# Exploring a nanobody interface with RsfS

Our target was ribosomal silencing factor RsfS from a Rhodospirillaceae bacterium.

Target sequence: MSEILRDAALKVLDERKAENISLIDLSSCSALTDTMIVASGGSARQLGALSGYLRDAFSKLGHKGIRIEGLPQGDWVLVDAGDVIIHLFRPEVRNYYQIEEIWDKKESV

Starting nanobody, numbered sequentially along the chain: QVQLQESGGGLVQAGGSLRLSCAASGSLSGNFALTWYRQAPGKQREWVATMFGESVLLYASSVEGRFTLSRDNAKNTVYLQMNSLKPEDTAVYYCNLIQDLKNYWGQGTQVTVSS

Every structure and outcome here was computed, and none was confirmed by experiment.

## 1. S55G

We began in the binder's CDR2, where S55 hydrogen-bonded to target R67 and E69. For the S55G variant, predicted affinity held about steady, so the starting design stayed. Glycine kept the backbone bond to R67 and lost those to E69, suggesting they mattered little.

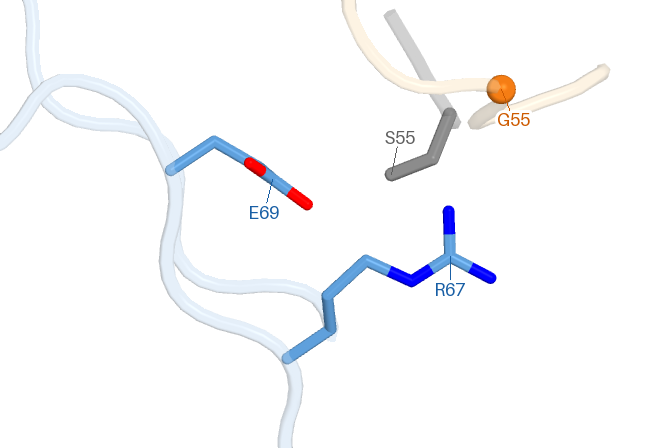
S55G beside target R67 and E69, with the old side chain gray, the new one orange and target residues blue. Each close-up shows one of several predicted models, with close polar atoms joined by dashes; the text goes by what most predictions agree on, which may be fewer bonds.

## 2. T35S+T50R+F52Y+S55P

Binder T35 and T50 grazed target I102, while F52 nestled among target M36, W76, H87, I102 and W103. With S55 also replaced, this variant was predicted to bind far more loosely. It could not be placed reliably, leaving the cause unclear.

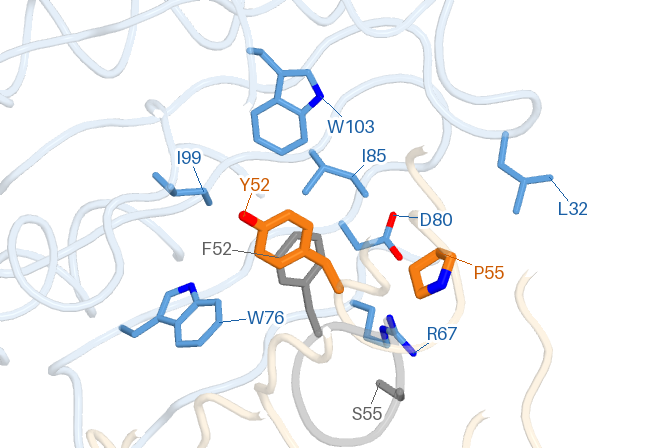
F52Y and S55P near target R67, W76 and W103.

## 3. N31L+S55G+V56S+Q99R

Besides S55, this design changed binder N31, bonded to target W76's backbone, V56, against target L78 and D80, and Q99, brushing target Y97. The binder's modelled hold was far weaker. No dependable pose emerged to tell us why.

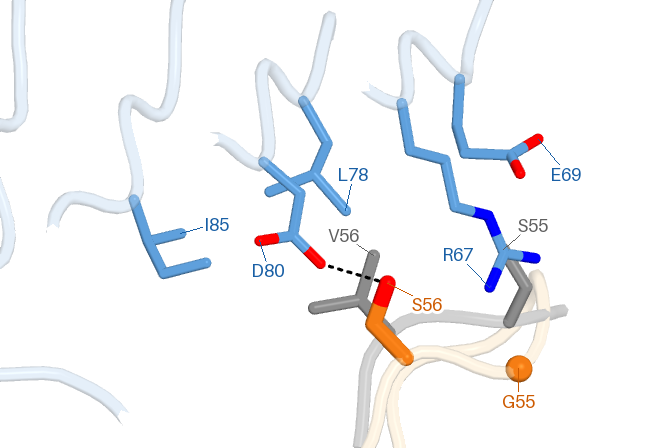
V56S and S55G near target R67, L78 and D80.

## 4. F52N+G53S+S55P+D100F

Binder F52 and S55 changed again, alongside G53 and D100, which skimmed target E69 and Y97 respectively. The predicted result for binding was a large loss. Placement was uncertain, though polar asparagine plausibly suited the ring's greasy surroundings poorly.

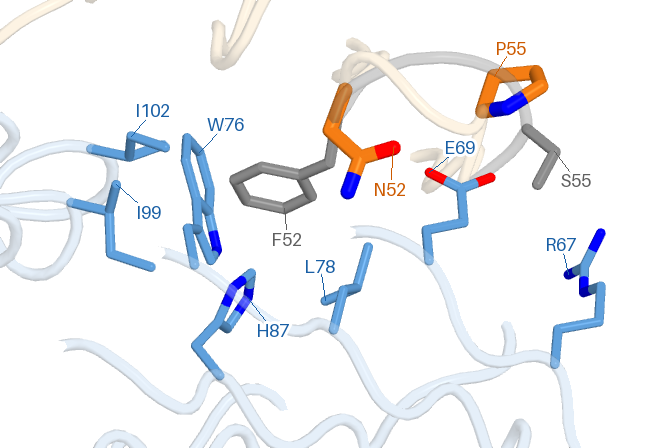
F52N and S55P, overlaid on the earlier pose, near target R67, W76 and H87.

## 5. F32G

In CDR1, binder F32 only brushed target W76. Computed against the best design so far, F32G was positive for binding and was carried forward. Glycine remained marginal to the interface, but binder F52 reached target L78, S61 gained a bond to target C29's backbone, and L101 met target V93. Perhaps shedding the ring let the loops settle.

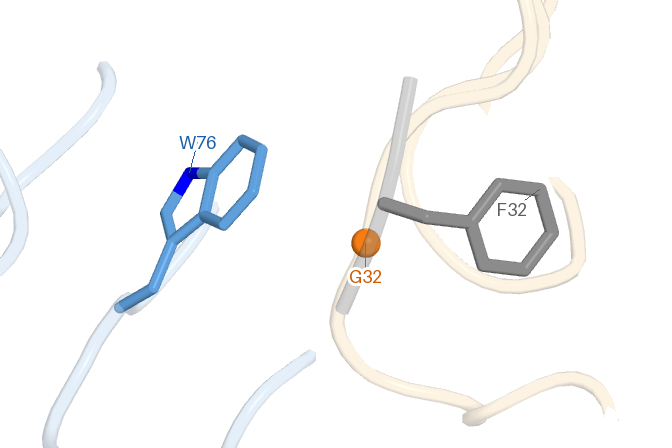
F32G beside target W76.

## 6. F52N+S55G

Binder F52 filled its hydrophobic pocket, and S55 bonded to target R67 and E69. For F52N+S55G, predicted affinity declined sharply, with no trustworthy pose. Since S55G alone had been neutral, losing phenylalanine was the likely cause.

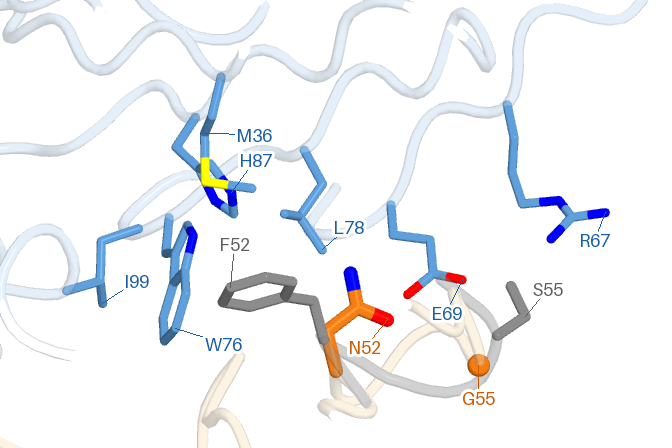
F52N+S55G, overlaid on the earlier pose, near target R67, W76 and L78.

## 7. G30N+N103R

Binder G30 hardly reached target E69, and N103 in CDR3 skimmed target Y96. With G30N+N103R, the binder was expected to bind more tightly, and both substitutions stayed. N30 remained peripheral, while R103 hydrogen-bonded to target Y97's backbone. Arginine's reach may have helped, although this pair did not isolate it.

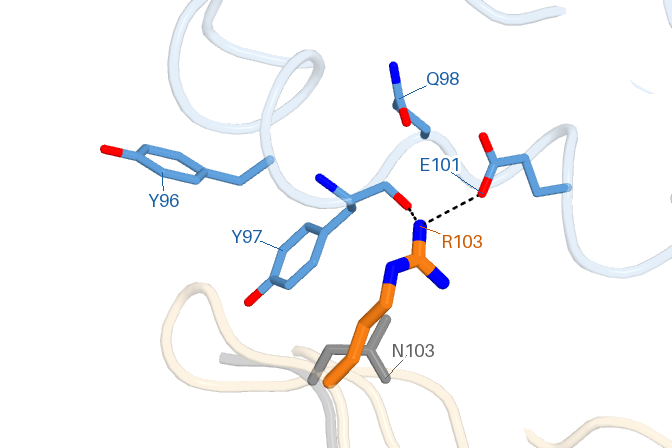
N103R near target Y96, Y97 and E101.

## 8. N31V+G53R+E54G+L58M

Binder N31 bonded to target W76, G53 grazed target E69, E54's backbone bonded to that same glutamate, and L58 leaned on target I85. In this variant, the predicted hold was stronger, making it the best design so far.

Binder V31 and G54 made no lasting contacts, but R53 took over the bond to target W76's backbone and lay against that residue. Binder M58 spread across target T33, I85 and W103. Either long, flexible side chain could have improved the fit.

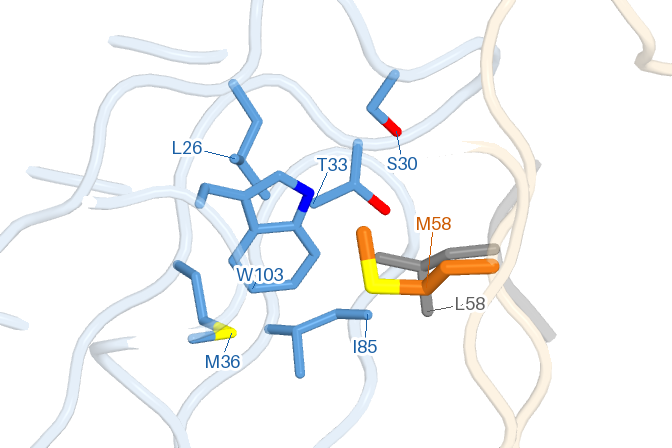
L58M among target T33, I85 and W103.

## 9. F52I+R103N

By now, binder F52 also touched target I99, and R103 bonded to target E101's backbone. For F52I+R103N, the binding prediction was a large loss relative to the best design so far. Isoleucine retained only target W76, H87 and I102, while asparagine bonded to target K105 instead. An underfilled pocket and the lost backbone bond probably both contributed.

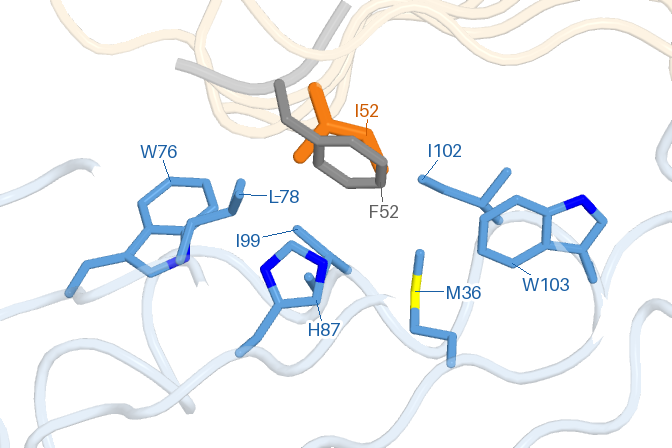
F52I among target W76, H87, I102 and W103.

## 10. R53G

Binder R53 lay against target W76 and bonded to its backbone. Computed alone, the return to glycine was negative for binding. Both interactions vanished, suggesting that a side chain here earned its place.

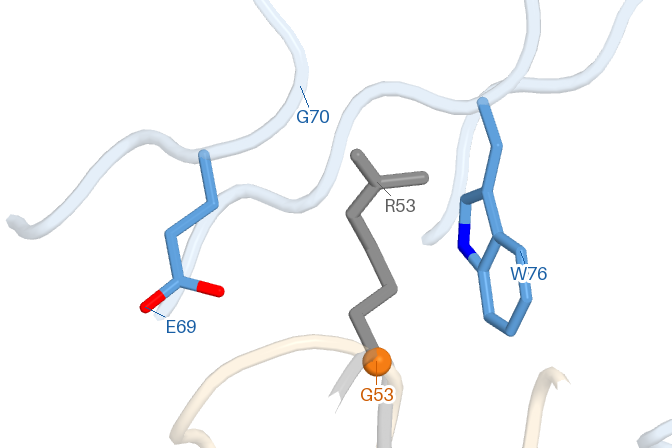
R53G beside target E69, G70 and W76.

## 11. T35W+T50Y

Both binder threonines made only glancing contact with target I102. For T35W+T50Y, predicted affinity fell steeply. Both rings pressed against I102, and Y50 also engaged target H87 and W103, but the binder shifted, losing Y37's bond to target I102 and W47's contact with target C29. The bulk apparently displaced an existing fit.

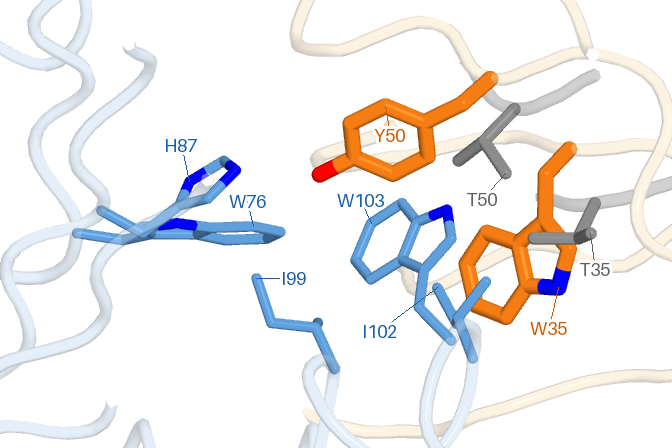
T35W+T50Y near target H87, I102 and W103.

## 12. R53G+Y59F

Binder R53 engaged target W76, while Y59 shared a backbone hydrogen bond with target A31. With R53G+Y59F, modelled binding was much looser. The W76 interactions disappeared, but F59 kept the backbone bond, so its contacts did not explain why this fared worse than R53G alone.

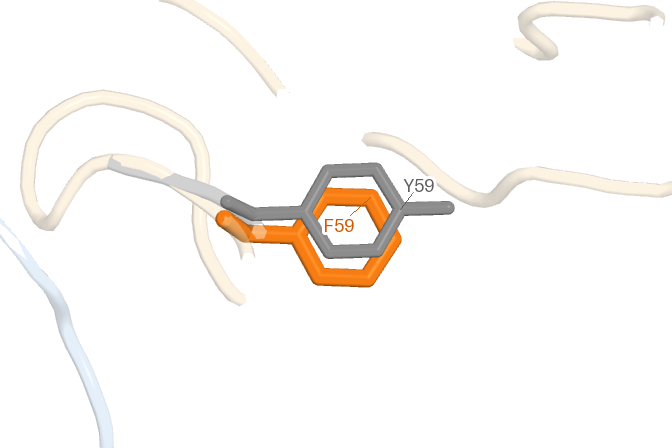
Y59F, with no target residue close enough to draw.

## 13. N30Y+T35V+T50F+D100F

Binder N30 and D100 made backbone bonds to target Y97 and Y96 respectively, and the threonines bordered target I102. In this variant, the predicted hold was far weaker. Binder Y30 lost steady contact, F100 bonded to Y97 instead, and V35 and F50 met I102 in a shifted pose. Once more, a ring at position 50 may have acted as a wedge.

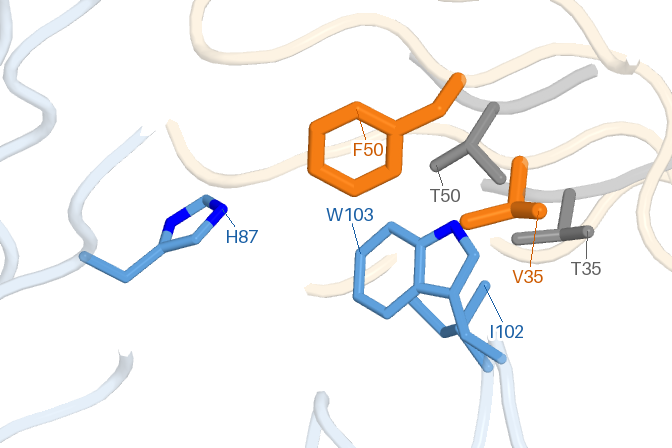
T50F and T35V near target H87, I102 and W103.

## 14. G32V+F52L+I98H+D100W

Binder G32 skirted target W76 and Y97, F52 occupied its pocket, I98 touched target Y97, Q98 and E101, and D100 held target Y96. The computed result was a large loss of binding. Although V32 gained contact, L52 kept only target L78, H98 kept only Y97, and W100 released Y96. Poorer pocket filling was one plausible cause among several.

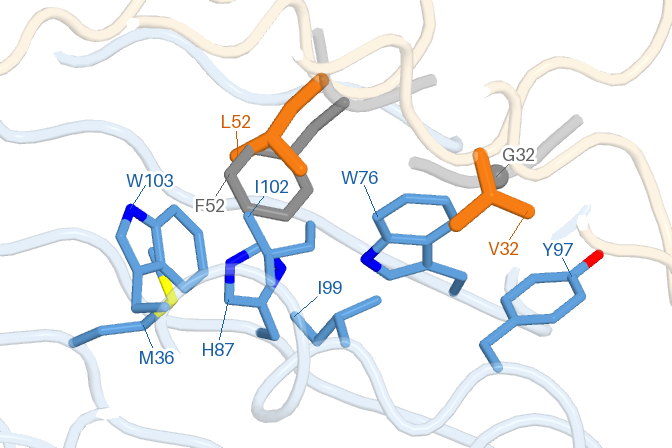
F52L and G32V near target W76, H87 and Y97.

## 15. S55G

Binder S55 now bonded only to target R67. Computed against the best design so far, S55G was essentially flat for binding and was not kept. That bond disappeared, but binder G54 and V56 engaged R67, and R53 formed a salt bridge with target D75, possibly compensating.

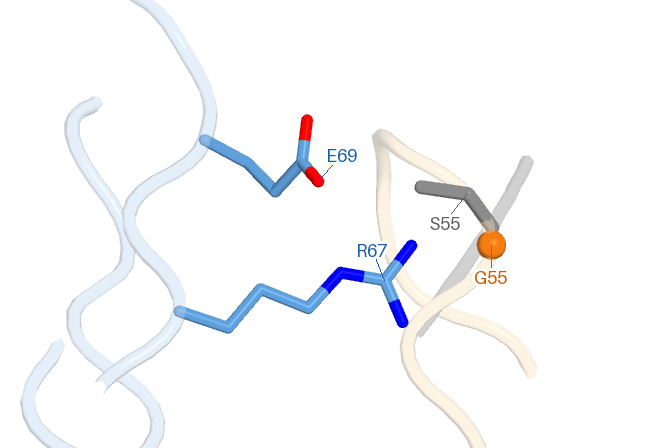
S55G beside target R67 and E69.

## 16. R103L

Binder R103 hydrogen-bonded to target E101's backbone. For R103L, predicted affinity dropped greatly. Leucine, whose side chain cannot donate a hydrogen bond, found no stable contact. This position seemed to need both length and polarity.

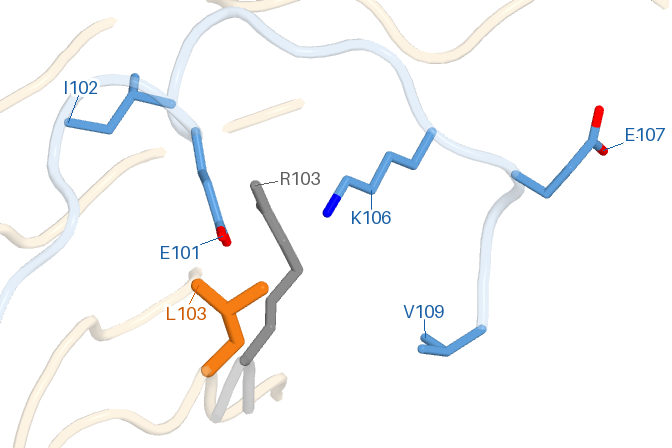
R103L near target E101, I102 and K106.

## 17. R53G+V56T

Binder R53 held target W76, and V56 rested on target L78. With R53G+V56T, the nanobody was predicted to bind far more loosely. Glycine gave up W76, threonine traded L78 for a hydrogen bond to target D80, and binder F52 also lost L78. The polar gain apparently could not repay the lost packing.

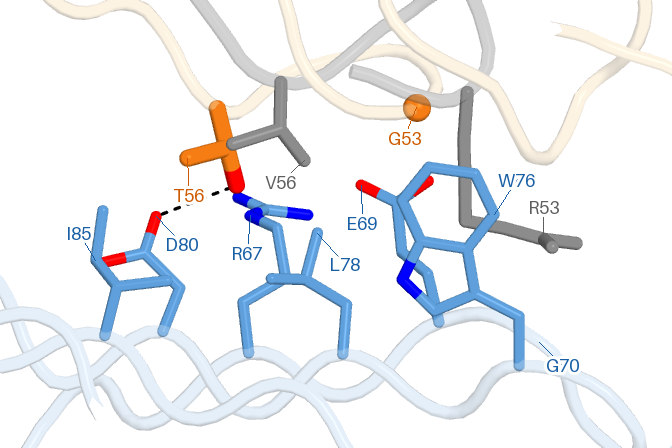
R53G+V56T near target W76, L78 and D80.

## 18. Q99W

Binder Q99 lay against target Y96. In the Q99W variant, the modelled hold was weaker. Tryptophan scarcely touched the tyrosine, perhaps because its rigid ring could not fit where glutamine had.

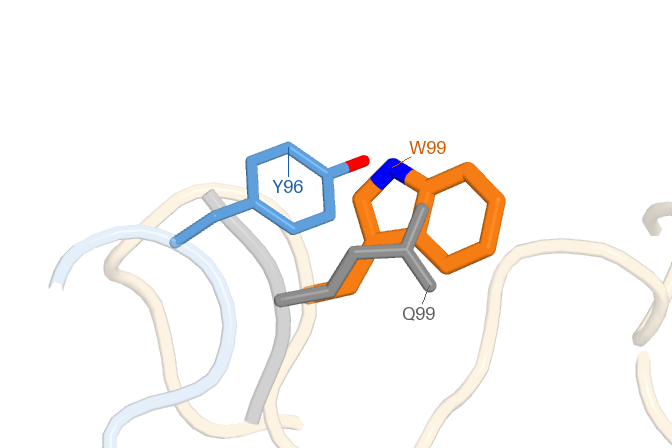
Q99W beside target Y96.

## 19. R53I+L101M

Binder R53 engaged target W76, and L101 touched target N95 and Q98. For R53I+L101M, the predicted result was a gain in binding, and both substitutions were kept.

Isoleucine surrendered the hydrogen bond but fitted against target E69, W76 and L78, suggesting that packing could suffice there. Methionine preserved leucine's contacts and added a backbone bond to target Y96. Neither substitution was tested alone.

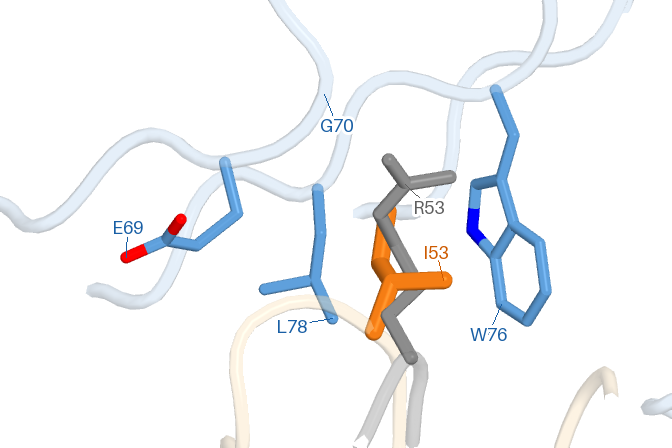
R53I among target E69, W76 and L78.

## What the predictions favored

That last design was the best overall, with a confidently modelled interface and far better predicted binding than the start. It carried G30N+N31V+F32G+G53I+E54G+L58M+L101M+N103R.

Final sequence: QVQLQESGGGLVQAGGSLRLSCAASGSLSNVGALTWYRQAPGKQREWVATMFIGSVLMYASSVEGRFTLSRDNAKNTVYLQMNSLKPEDTAVYYCNLIQDMKRYWGQGTQVTVSS

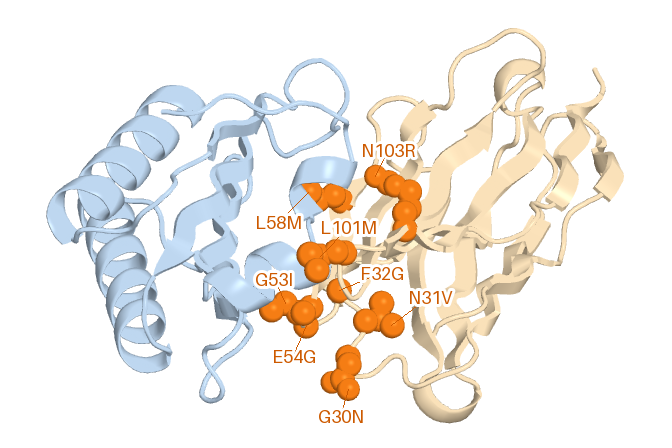
The final complex, with the target pale blue, the binder pale orange and side chains differing from the start as orange spheres.

So what did RsfS want? The predictions favored a hydrophobic CDR2 over the target's strands: phenylalanine at binder position 52 against target W76, L78 and H87, a substantial packing side chain at 53, and nonpolar V56 and M58 alongside. In the binder's CDR1, glycine was preferred to phenylalanine at 32.

Along target residues 95 to 101, they favored CDR3 packing from I98, Q99 and M101, backbone bonds from D100 and M101, and a long hydrogen-bond donor, arginine, at binder position 103. Binder W47, Y59 and S61 held the target's loop at 29 to 31, and Y37 bonded to target I102.

Binder position 55 tolerated glycine, but the predictions argued against glycine at 53, tryptophan at 99 and leucine at 103. On the evidence of combined substitutions only, they also discouraged replacing F52, making 56 polar, or crowding 35 and 50, where added contacts came with a displaced binder.